Scientist: The target is a C-methyltransferase domain-containing protein from the Cyanobacteriota/Melainabacteria group.

Target sequence: MIKGIKMQYFEEFLKKINFEKQLKKMAKVYKNKKILIYGAGSFYEVLHSNYDLSCLNIIGISDKNKTAGNVQTLYGYPAIKPGDIKKINPDVILVGLPDPIYLIEALKIDYSGIKIAPLVNKDRIEFLREILKI

Starting minibinder: SRRRREVKALYREALRALGDRREARRILERMMEAARVTDEERAIIRETFDRVYRTARNLGEIAEFFRRLNLYQLYVVDVDEALSDDN

A model of the two together, with the target as the first chain:
């Protein structure tokens, strides 16, 4: 029950922010770009299950926990250990968290020279109020 | 990027000016201009700046406001650059 409620919350969140429209924009922005997804938790699971990401050239997926071991594929993509990301040399890493700001900052330290961006954009005013605690 | 570095540099300037509200306000405006936040965002940020200065018990609370603002504005820069035609 709690697990199902969390999944429903993520589904409603993605609908509220109009992720379908965001996906169309990303397909244009990252046309012919090699994309690596970072963050393959329950939020990404819901996103992947409800939206067709085939318009994006996703060459691999990484997660500090789920791709640390001997996993070969995840969600149909090559599972890439975090330590191998520089070797893969994607054009962009898209962070698959609903609130990615701290992870983005950490990844910019670890993968300097690679573009890091969120996969999902919150409503900016709502996010501003949240981060300023108002 | 140059824009990202500029926002960070202005954040550091703000940390050195916390005790001077007028100077901190000038730096705040330069941060928002460098980050290219919208007019709606600027209004919220200005209102919050004013509230923080009126209610802060110490300079650390003011520094926390600037730290959170820096994180938000770097997020805006990163998203804008990721969605632009340039790499």
């Amino acid at each position: 029950m709690i697990k199902g409620i969390k999944m429903q919350y993520f589904e409603e969140f993605l609908k509220k922010i109009n992720f379908e429209k965001q996906l169309k924009k990303m397909a244009k922005v990252y046309k012919n770009k090699k994309i690596l997804i970072y963050g393959a938790g329950s939020f990404y699971e819901v996103l992947h299950s409800n939206y067709d990401l085939s318009c994006l050239n996703i060459i691999g997926i990484s997660d500090k926990n789920k791709t640390a071991g001997n996993v070969q594929t995840l969600y149909g993509y090559p599972a890439i250990k975090p330590g191998d990301i520089k070797k893969i040399n994607p054009d962009v890493i898209l962070v698959g968290l609903p609130d990615p700001i701290y992870l983005i900052e950490a990844l910019k330290i670890d993968y300097s020279g690679i573009k890091i961006a969120p996969l999902v954009n919150k409503d900016r005013i709502e996010f501003l109020r949240e981060i300023l605690k108002i | 990027s140059r824009r990202r570095r500029e926002v960070k540099a202005l954040y550091r300037e703000a940390l050195r000016a916390l005790g001077d509200r007028r100077e901190a306000r000038r730096i705040l405006e330069r941060m928002m201009e460098a980050a290219r936040v919208t007019d709606e965002e600027r209004a919220i940020i200005r209102e919050t700046f004013d509230r923080v200065y009126r209610t802060a018990r110490n300079l650390g609370e003011i520094a926390e406001f600037f730290r959170r603002l820096n994180l938000y504005q770097l997020y805006v820069v990163d998203v804008d650059e990721a969605l632009s035609d340039d790499n």

Colleague: All the structures and outcomes here are model-based predictions, untested by experiment.

Scientist: How do the binder edits Val76→Arg and Asp78→Ala affect the bound state?

Colleague: They are predicted to stabilise it, so both are kept. In the binder's fourth helix, Arg76 lies against target Arg124 as valine did, despite the like charge. Ala78 gives up a salt bridge to target Lys108 but also removes an acid near target Glu105, which may relieve repulsion. Binder Arg67 gains a hydrogen bond to target Tyr102. Either edit could be responsible.

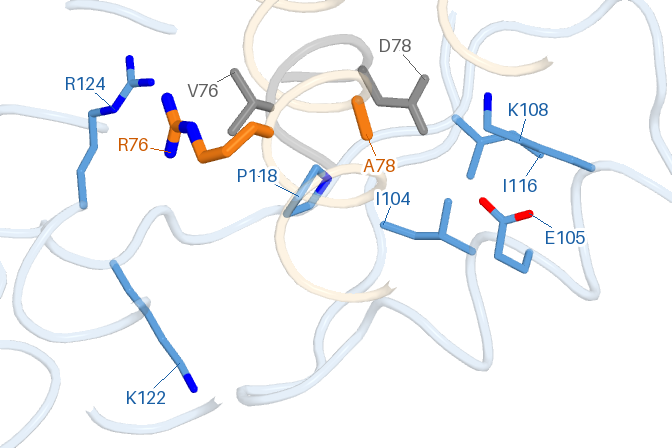
Val76→Arg and Asp78→Ala near target Glu105, Lys108 and Arg124, with old side chains gray, new ones orange and target residues blue. These views use one predicted model apiece and draw its polar contacts as dashes; some don't hold up in repeat predictions, and the text doesn't count them.

Scientist: What is the expected effect of Thr38→Gln and Asp85→Val?

Colleague: They are expected to diminish binding and are dropped. Both sit in binder loops. Gln38 turns a faint contact with target Arg124 into a hydrogen bond, while Val85 loses a slight touch on target Val29. Binder Tyr72 loses its hydrogen bond to that arginine's backbone, so the new bond may be only a trade.

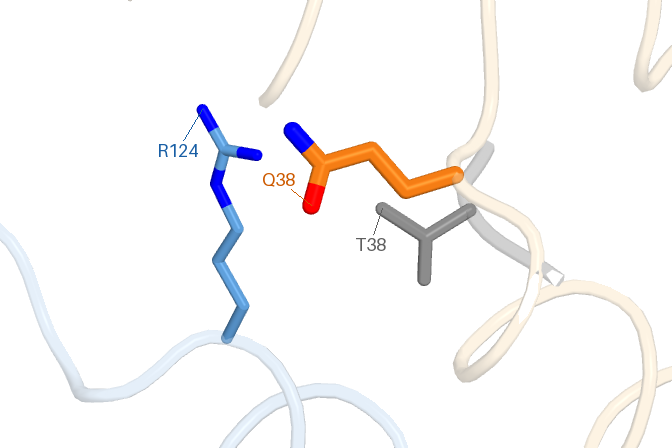
Thr38→Gln beside target Arg124.

Scientist: Do Arg4→Ser and Ile44→Leu make this a weaker binder?

Colleague: Yes, weaker in the predictions. Leu44, in the third helix, keeps isoleucine's contacts with target Ile125, Leu128 and Arg129 and adds target Ile134. But Ser4, in the first helix, loses arginine's salt bridge to target Glu105 and its packing against target Lys108, which plausibly outweighs the added contact.

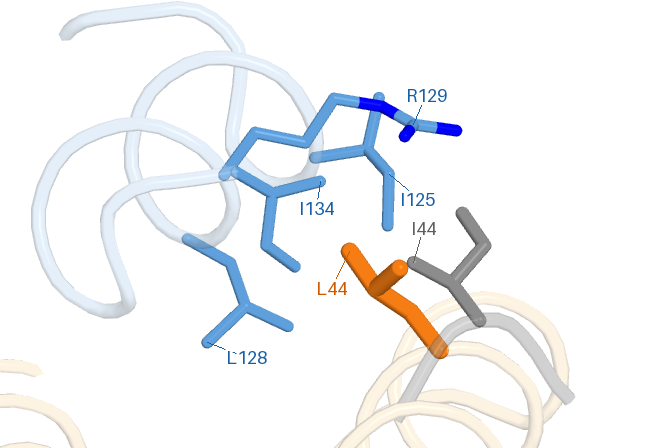
Ile44→Leu among target Ile125, Leu128, Arg129 and Ile134.

Scientist: Could Ile44→Val with Arg68→Val boost binding?

Colleague: No, predicted binding falls sharply. Val44 keeps the same partners with a smaller side chain. Val68 still touches target Ile131 and Leu132 but no longer reaches target Lys133, and binder Tyr72 loses its backbone bond to target Arg124. New contacts, including a salt bridge from binder Glu47 to target Arg129, do not compensate. Shorter side chains may cover this hydrophobic surface less well.

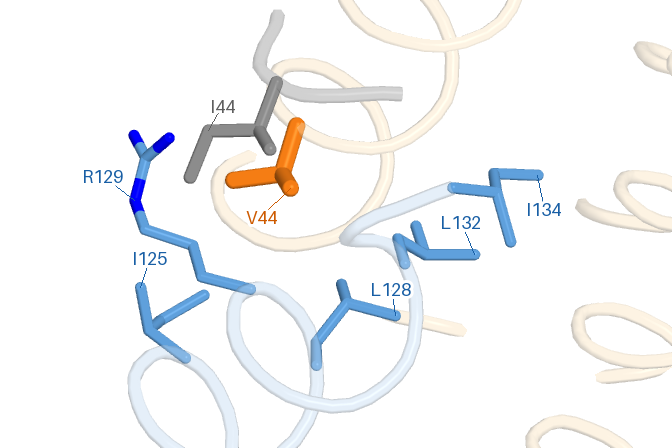
Ile44→Val facing target Ile125, Leu128 and Arg129.

Scientist: Would a design with Val37→Lys, Asn58→Thr and Leu71→Glu bind less well than the best design so far?

Colleague: No, it is predicted to bind better, and all three edits carry forward. Neither loop residue, Lys37 or Thr58, holds a steady target contact. Leu71 touched target Ile101 and Tyr102, whereas Glu71 touches target Ile101 and Ile131, presumably through its carbon stem. Binder Phe65 and Arg68 now reach target Ile134, and Arg68 trades its packing on target Leu132 and Lys133 for a hydrogen bond to that lysine's backbone. A better grip on the target's tail may explain the gain.

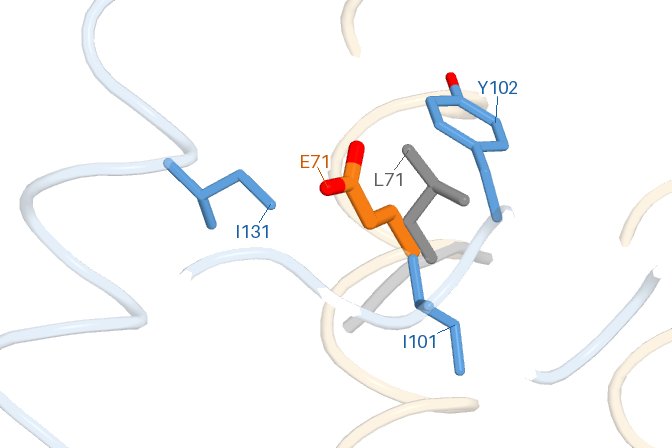
Leu71→Glu near target Ile101, Tyr102 and Ile131.

Scientist: What do Ala78→Arg and Ala82→Gly do to the bound state?

Colleague: They are predicted to destabilise it greatly, leaving no reliable pose. Both alanines only graze the target, around its Ala117. Arginine could crowd that spot or repel target Lys108, while glycine could loosen the end of the binder's fourth helix.

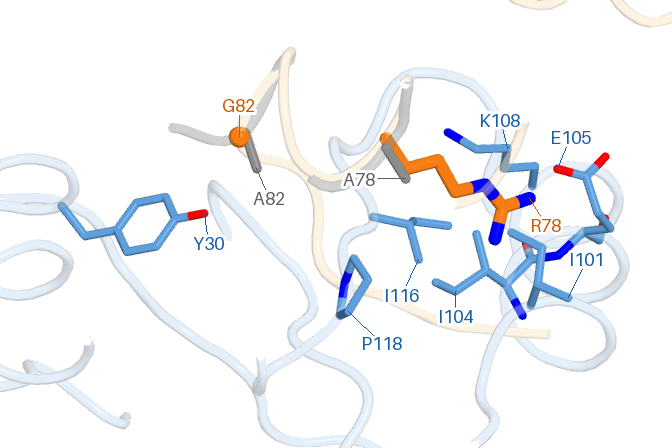
Ala78→Arg and Ala82→Gly laid onto the earlier pose, near target Tyr30, Lys108 and Pro118.

Scientist: What should I expect from Lys8→Ala and Arg68→Lys?

Colleague: Much diminished binding is expected, and the binder's placement becomes uncertain. Alanine cannot make the salt bridge from binder Lys8 to target Glu105. Lysine preserves the charge at 68, but lacks the branched tip with which arginine can bond to the backbones of both target Ile131 and Lys133. Either loss could matter.

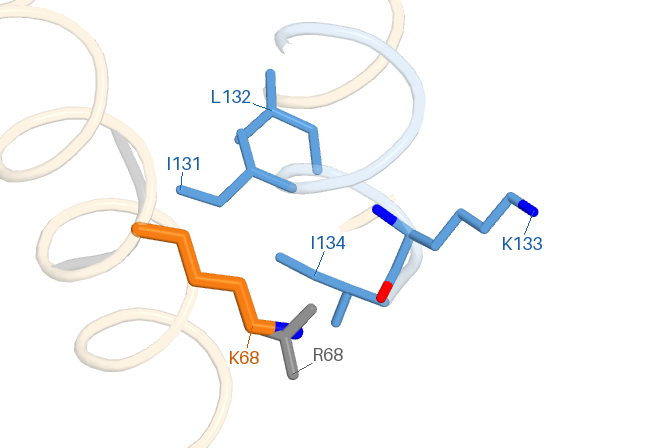
Arg68→Lys laid onto the earlier pose, beside target Ile131, Lys133 and Ile134.

Scientist: Is the binder weaker with Tyr72→Phe and Arg76→His?

Colleague: Yes, it is predicted to be far weaker, with no dependable bound arrangement. Phenylalanine lacks the hydroxyl that binder Tyr72 offers to the backbone of target Arg124. In the best design so far, Arg76 hydrogen bonds to target Asn121 and the backbone of target Lys122, and histidine may be too short to do so.

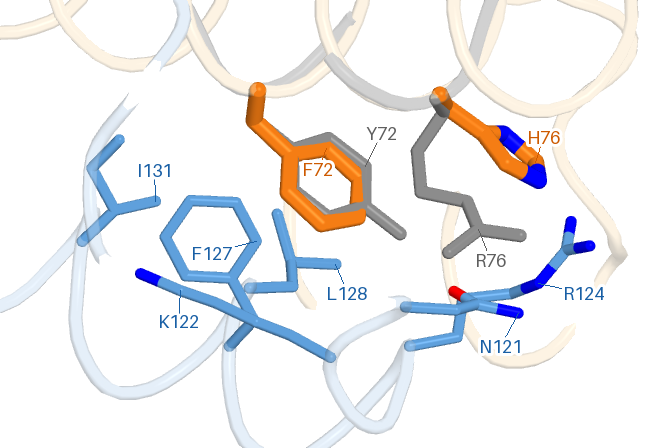
Tyr72→Phe and Arg76→His laid onto the earlier pose, near target Asn121, Lys122, Arg124 and Phe127.

Scientist: Might Glu33→Asp and Asp39→Pro strengthen binding?

Colleague: Yes, the predictions indicate a boost, and both are retained. Neither position steadily touches the target before or after, so contacts do not explain it. Asp33 is in the second helix and Pro39 at the start of the third, where proline's rigidity might steady the binder's fold.

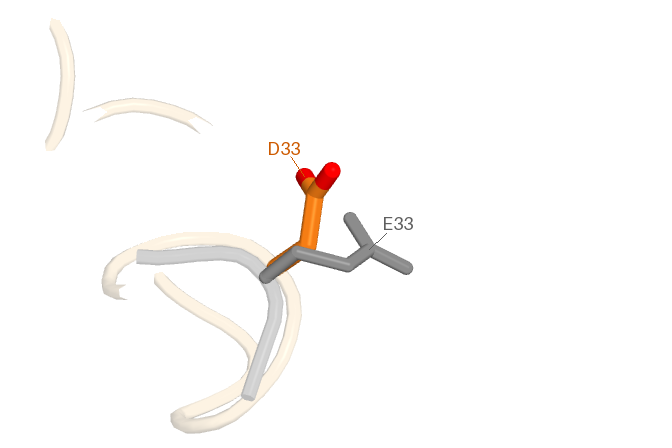
Glu33→Asp, with no target residue close enough to be drawn.

Scientist: With Glu71→Met and Arg76→Ser, would it bind less well than the best design so far?

Colleague: Yes, far less well by prediction. Met71 keeps glutamate's contacts with target Tyr102 and Ile131 but loses target Ile101. Ser76 only brushes target Arg124 and makes neither of arginine's hydrogen bonds, and binder Tyr72 loses its backbone bond too. Being polar seems insufficient at 76 without the reach.

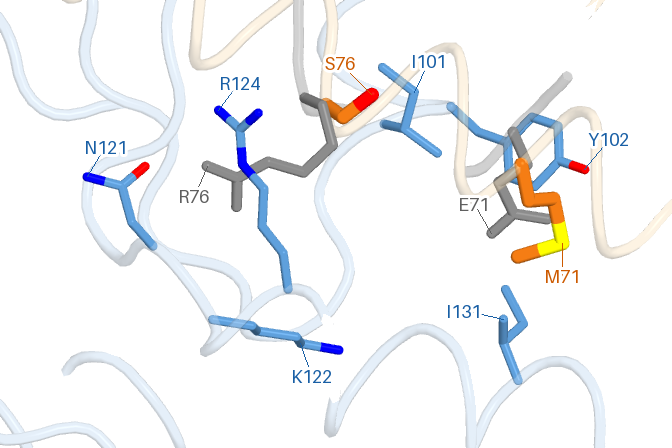
Glu71→Met and Arg76→Ser near target Ile101, Tyr102, Asn121 and Arg124.

Scientist: How does the bound state respond to Arg76→Thr and Val79→Ile?

Colleague: It is strongly destabilised in the model. Ile79 meets target Pro118 and Asn121 just as valine did. Thr76 still rests against target Arg124, but the bonds to target Asn121 and Lys122 disappear, as does binder Tyr72's backbone bond. Since 79 keeps its partners, suspicion falls mainly on 76.

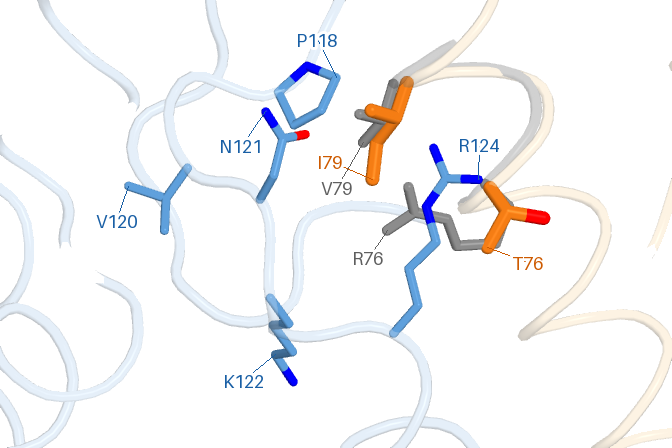
Arg76→Thr and Val79→Ile beside target Pro118, Asn121, Lys122 and Arg124.

Scientist: And the expected effect of Arg4→Ile with Glu41→Arg?

Colleague: A large drop in binding is expected, and the model cannot place the binder with confidence. The edits remove the partners for two salt bridges, binder Arg4 to target Glu105 and binder Glu41 to target Arg124. The second also puts a positive charge where it probably repels that arginine.

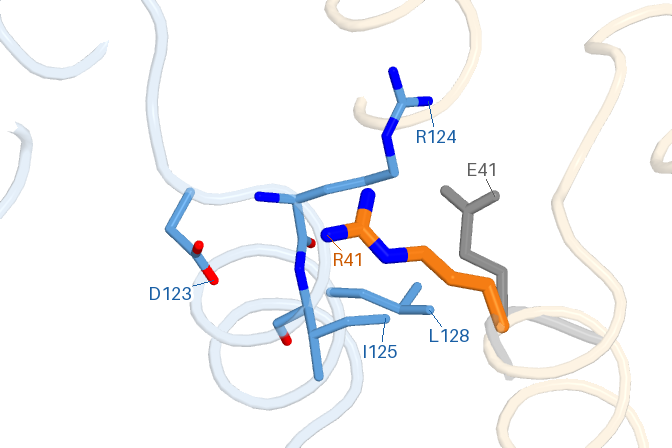
Glu41→Arg laid onto the earlier pose, near target Arg124, Ile125 and Leu128.

Scientist: Does restoring two starting residues, Glu71→Leu and Arg76→Val, weaken the binder?

Colleague: Yes, it is predicted to be much weaker. Leu71 loses target Ile101, and Val76 touches target Arg124 without arginine's hydrogen bonds. Binder Tyr75 also loses its contacts with target Pro100, Val120 and Lys122. This suggests that Arg76 helps seat its neighbour, though the edit at 71 may contribute.

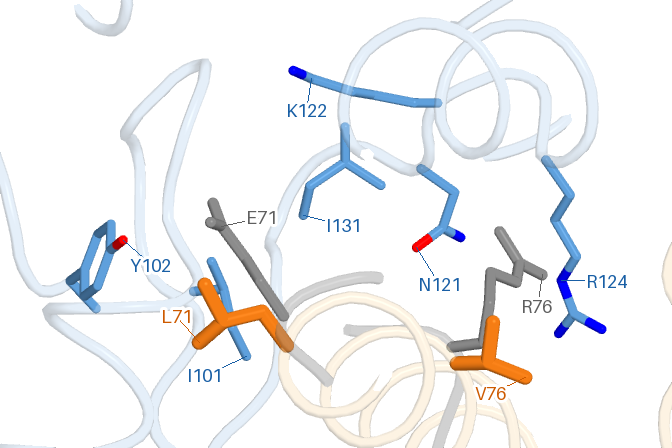
Glu71→Leu and Arg76→Val near target Ile101, Tyr102, Lys122 and Arg124.

Scientist: Could Arg51→Glu and Tyr72→Trp improve binding?

Colleague: No, they are predicted to reduce it severely, and no trustworthy pose emerges. Glutamate cannot donate the hydrogen bond that binder Arg51 gives to the backbone of target Ile134. Tryptophan may be too bulky for tyrosine's place against target Phe127, Leu128 and Ile131.

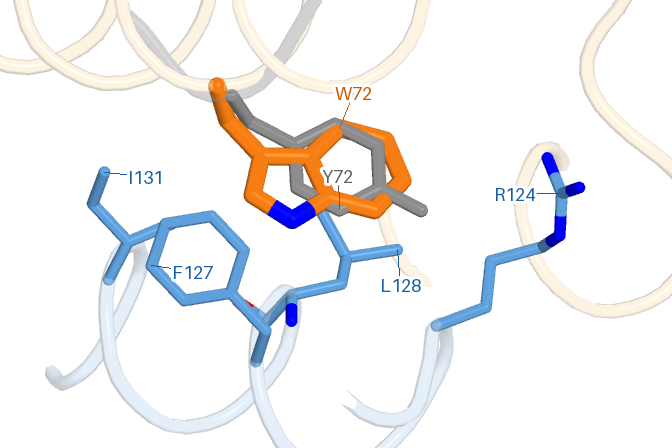
Tyr72→Trp laid onto the earlier pose, against target Phe127, Leu128 and Ile131.

Scientist: Would Tyr72→Phe with Arg76→Val bind less well than the best design so far?

Colleague: Yes, the prediction is much poorer binding, in a shifted pose. Phe72 keeps the hydrophobic contacts and Val76 touches target Arg124, but both positions lose their hydrogen bonds. Binder Leu74 and Tyr75 pick up target Tyr9 and Phe13, while binder Arg4 leaves target Glu105 and Lys108. Those hydrogen bonds may help fix the binder's orientation.

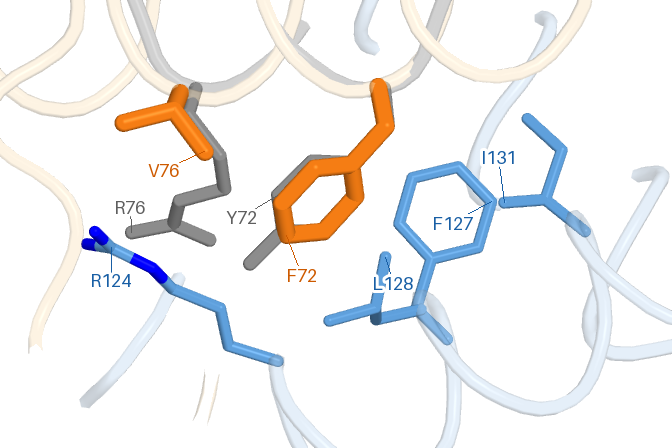
Tyr72→Phe and Arg76→Val near target Arg124, Phe127, Leu128 and Ile131, with the old binder laid onto the new pose.

Scientist: What is the impact of Glu40→Asp and Asn70→Leu on the bound state?

Colleague: It is predicted to be more stable, so both edits stay. The shorter Asp40 only skims target Ile125, where glutamate packed, and position 70 has no steady target contact either way. The contacts offer no explanation, though leucine favors helices more than asparagine does and might firm up the fourth.

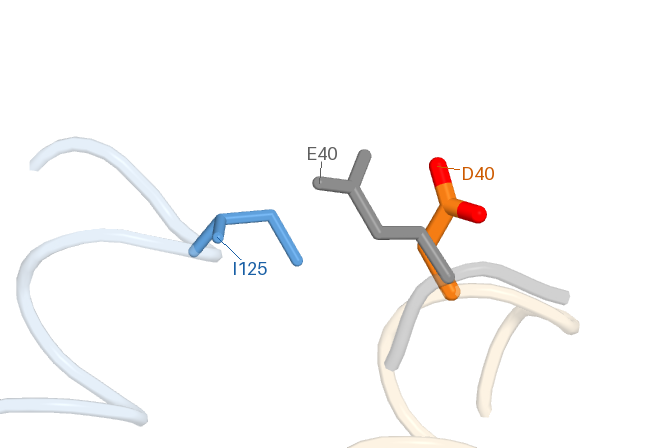
Glu40→Asp beside target Ile125.

Scientist: What effect is expected from Ile45→Ala and Tyr72→Gly?

Colleague: Greatly diminished binding is expected, without any convincing pose. Binder Ile45 and Tyr72 both press on target Leu128, and the tyrosine also covers target Phe127 and Ile131. Trimming both probably hollows out the hydrophobic centre of the interface, and glycine may weaken the helix too.

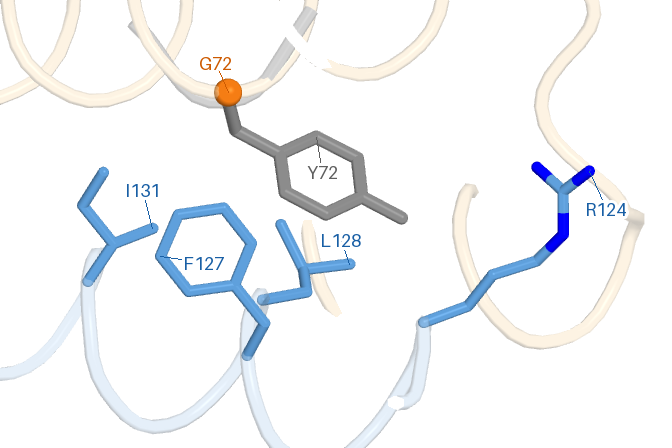
Tyr72→Gly laid onto the earlier pose, facing target Phe127, Leu128 and Ile131.

Scientist: Which design is best overall?

Colleague: The one combining Glu33→Asp, Val37→Lys, Asp39→Pro, Glu40→Asp, Asn58→Thr, Asn70→Leu, Leu71→Glu, Val76→Arg and Asp78→Ala. It is predicted to bind far better than the start, with a confidently modelled interface.

Final sequence: SRRRREVKALYREALRALGDRREARRILERMMDAARKTPDERAIIRETFDRVYRTARTLGEIAEFFRRLLEYQLYRVAVDEALSDDN

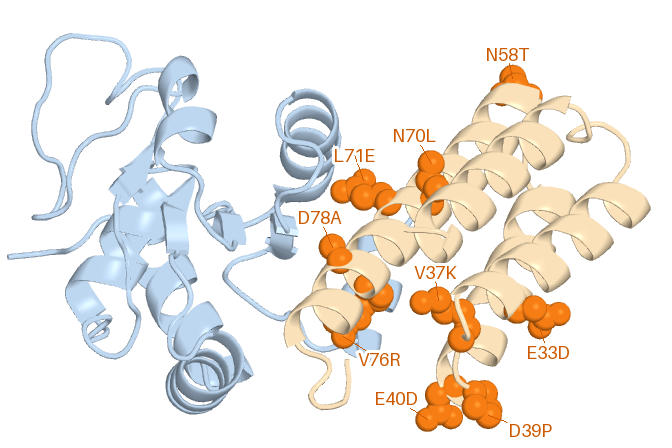
The final complex, with the target pale blue, the binder pale orange and side chains that differ from the start as orange spheres.

Scientist: So what does this target want from a binder?

Colleague: The predictions favor hydrophobic cover for the target's last helix and tail, from Ile125 to Ile134, supplied by binder Ile44, Ile45, Phe65 and Tyr72. Tyrosine is preferred at 72, though its backbone hydrogen bond is absent from the final design, so fit may matter more. Binder Tyr75 and Val79 extend the packing to target Pro118.

Around that core, they favor long hydrogen-bonding side chains: binder Arg76 for target Asn121 and Lys122, Arg51 and Arg68 for the backbone around the target's tail, and Arg67 and Glu71 for target Tyr102. Charges pair at the edges, with binder Arg4 and Lys8 facing target Glu105, and binder Glu41 and Asp80 facing target Arg124.

They disfavor shortening binder Arg68 or Arg76, reversing the charge at 41 or 51, enlarging Ala78, and putting glycine in the fourth helix. Since every edit comes with at least one other, these preferences are inferences, firmest for Arg76, whose every replacement appears in a design predicted to bind far worse.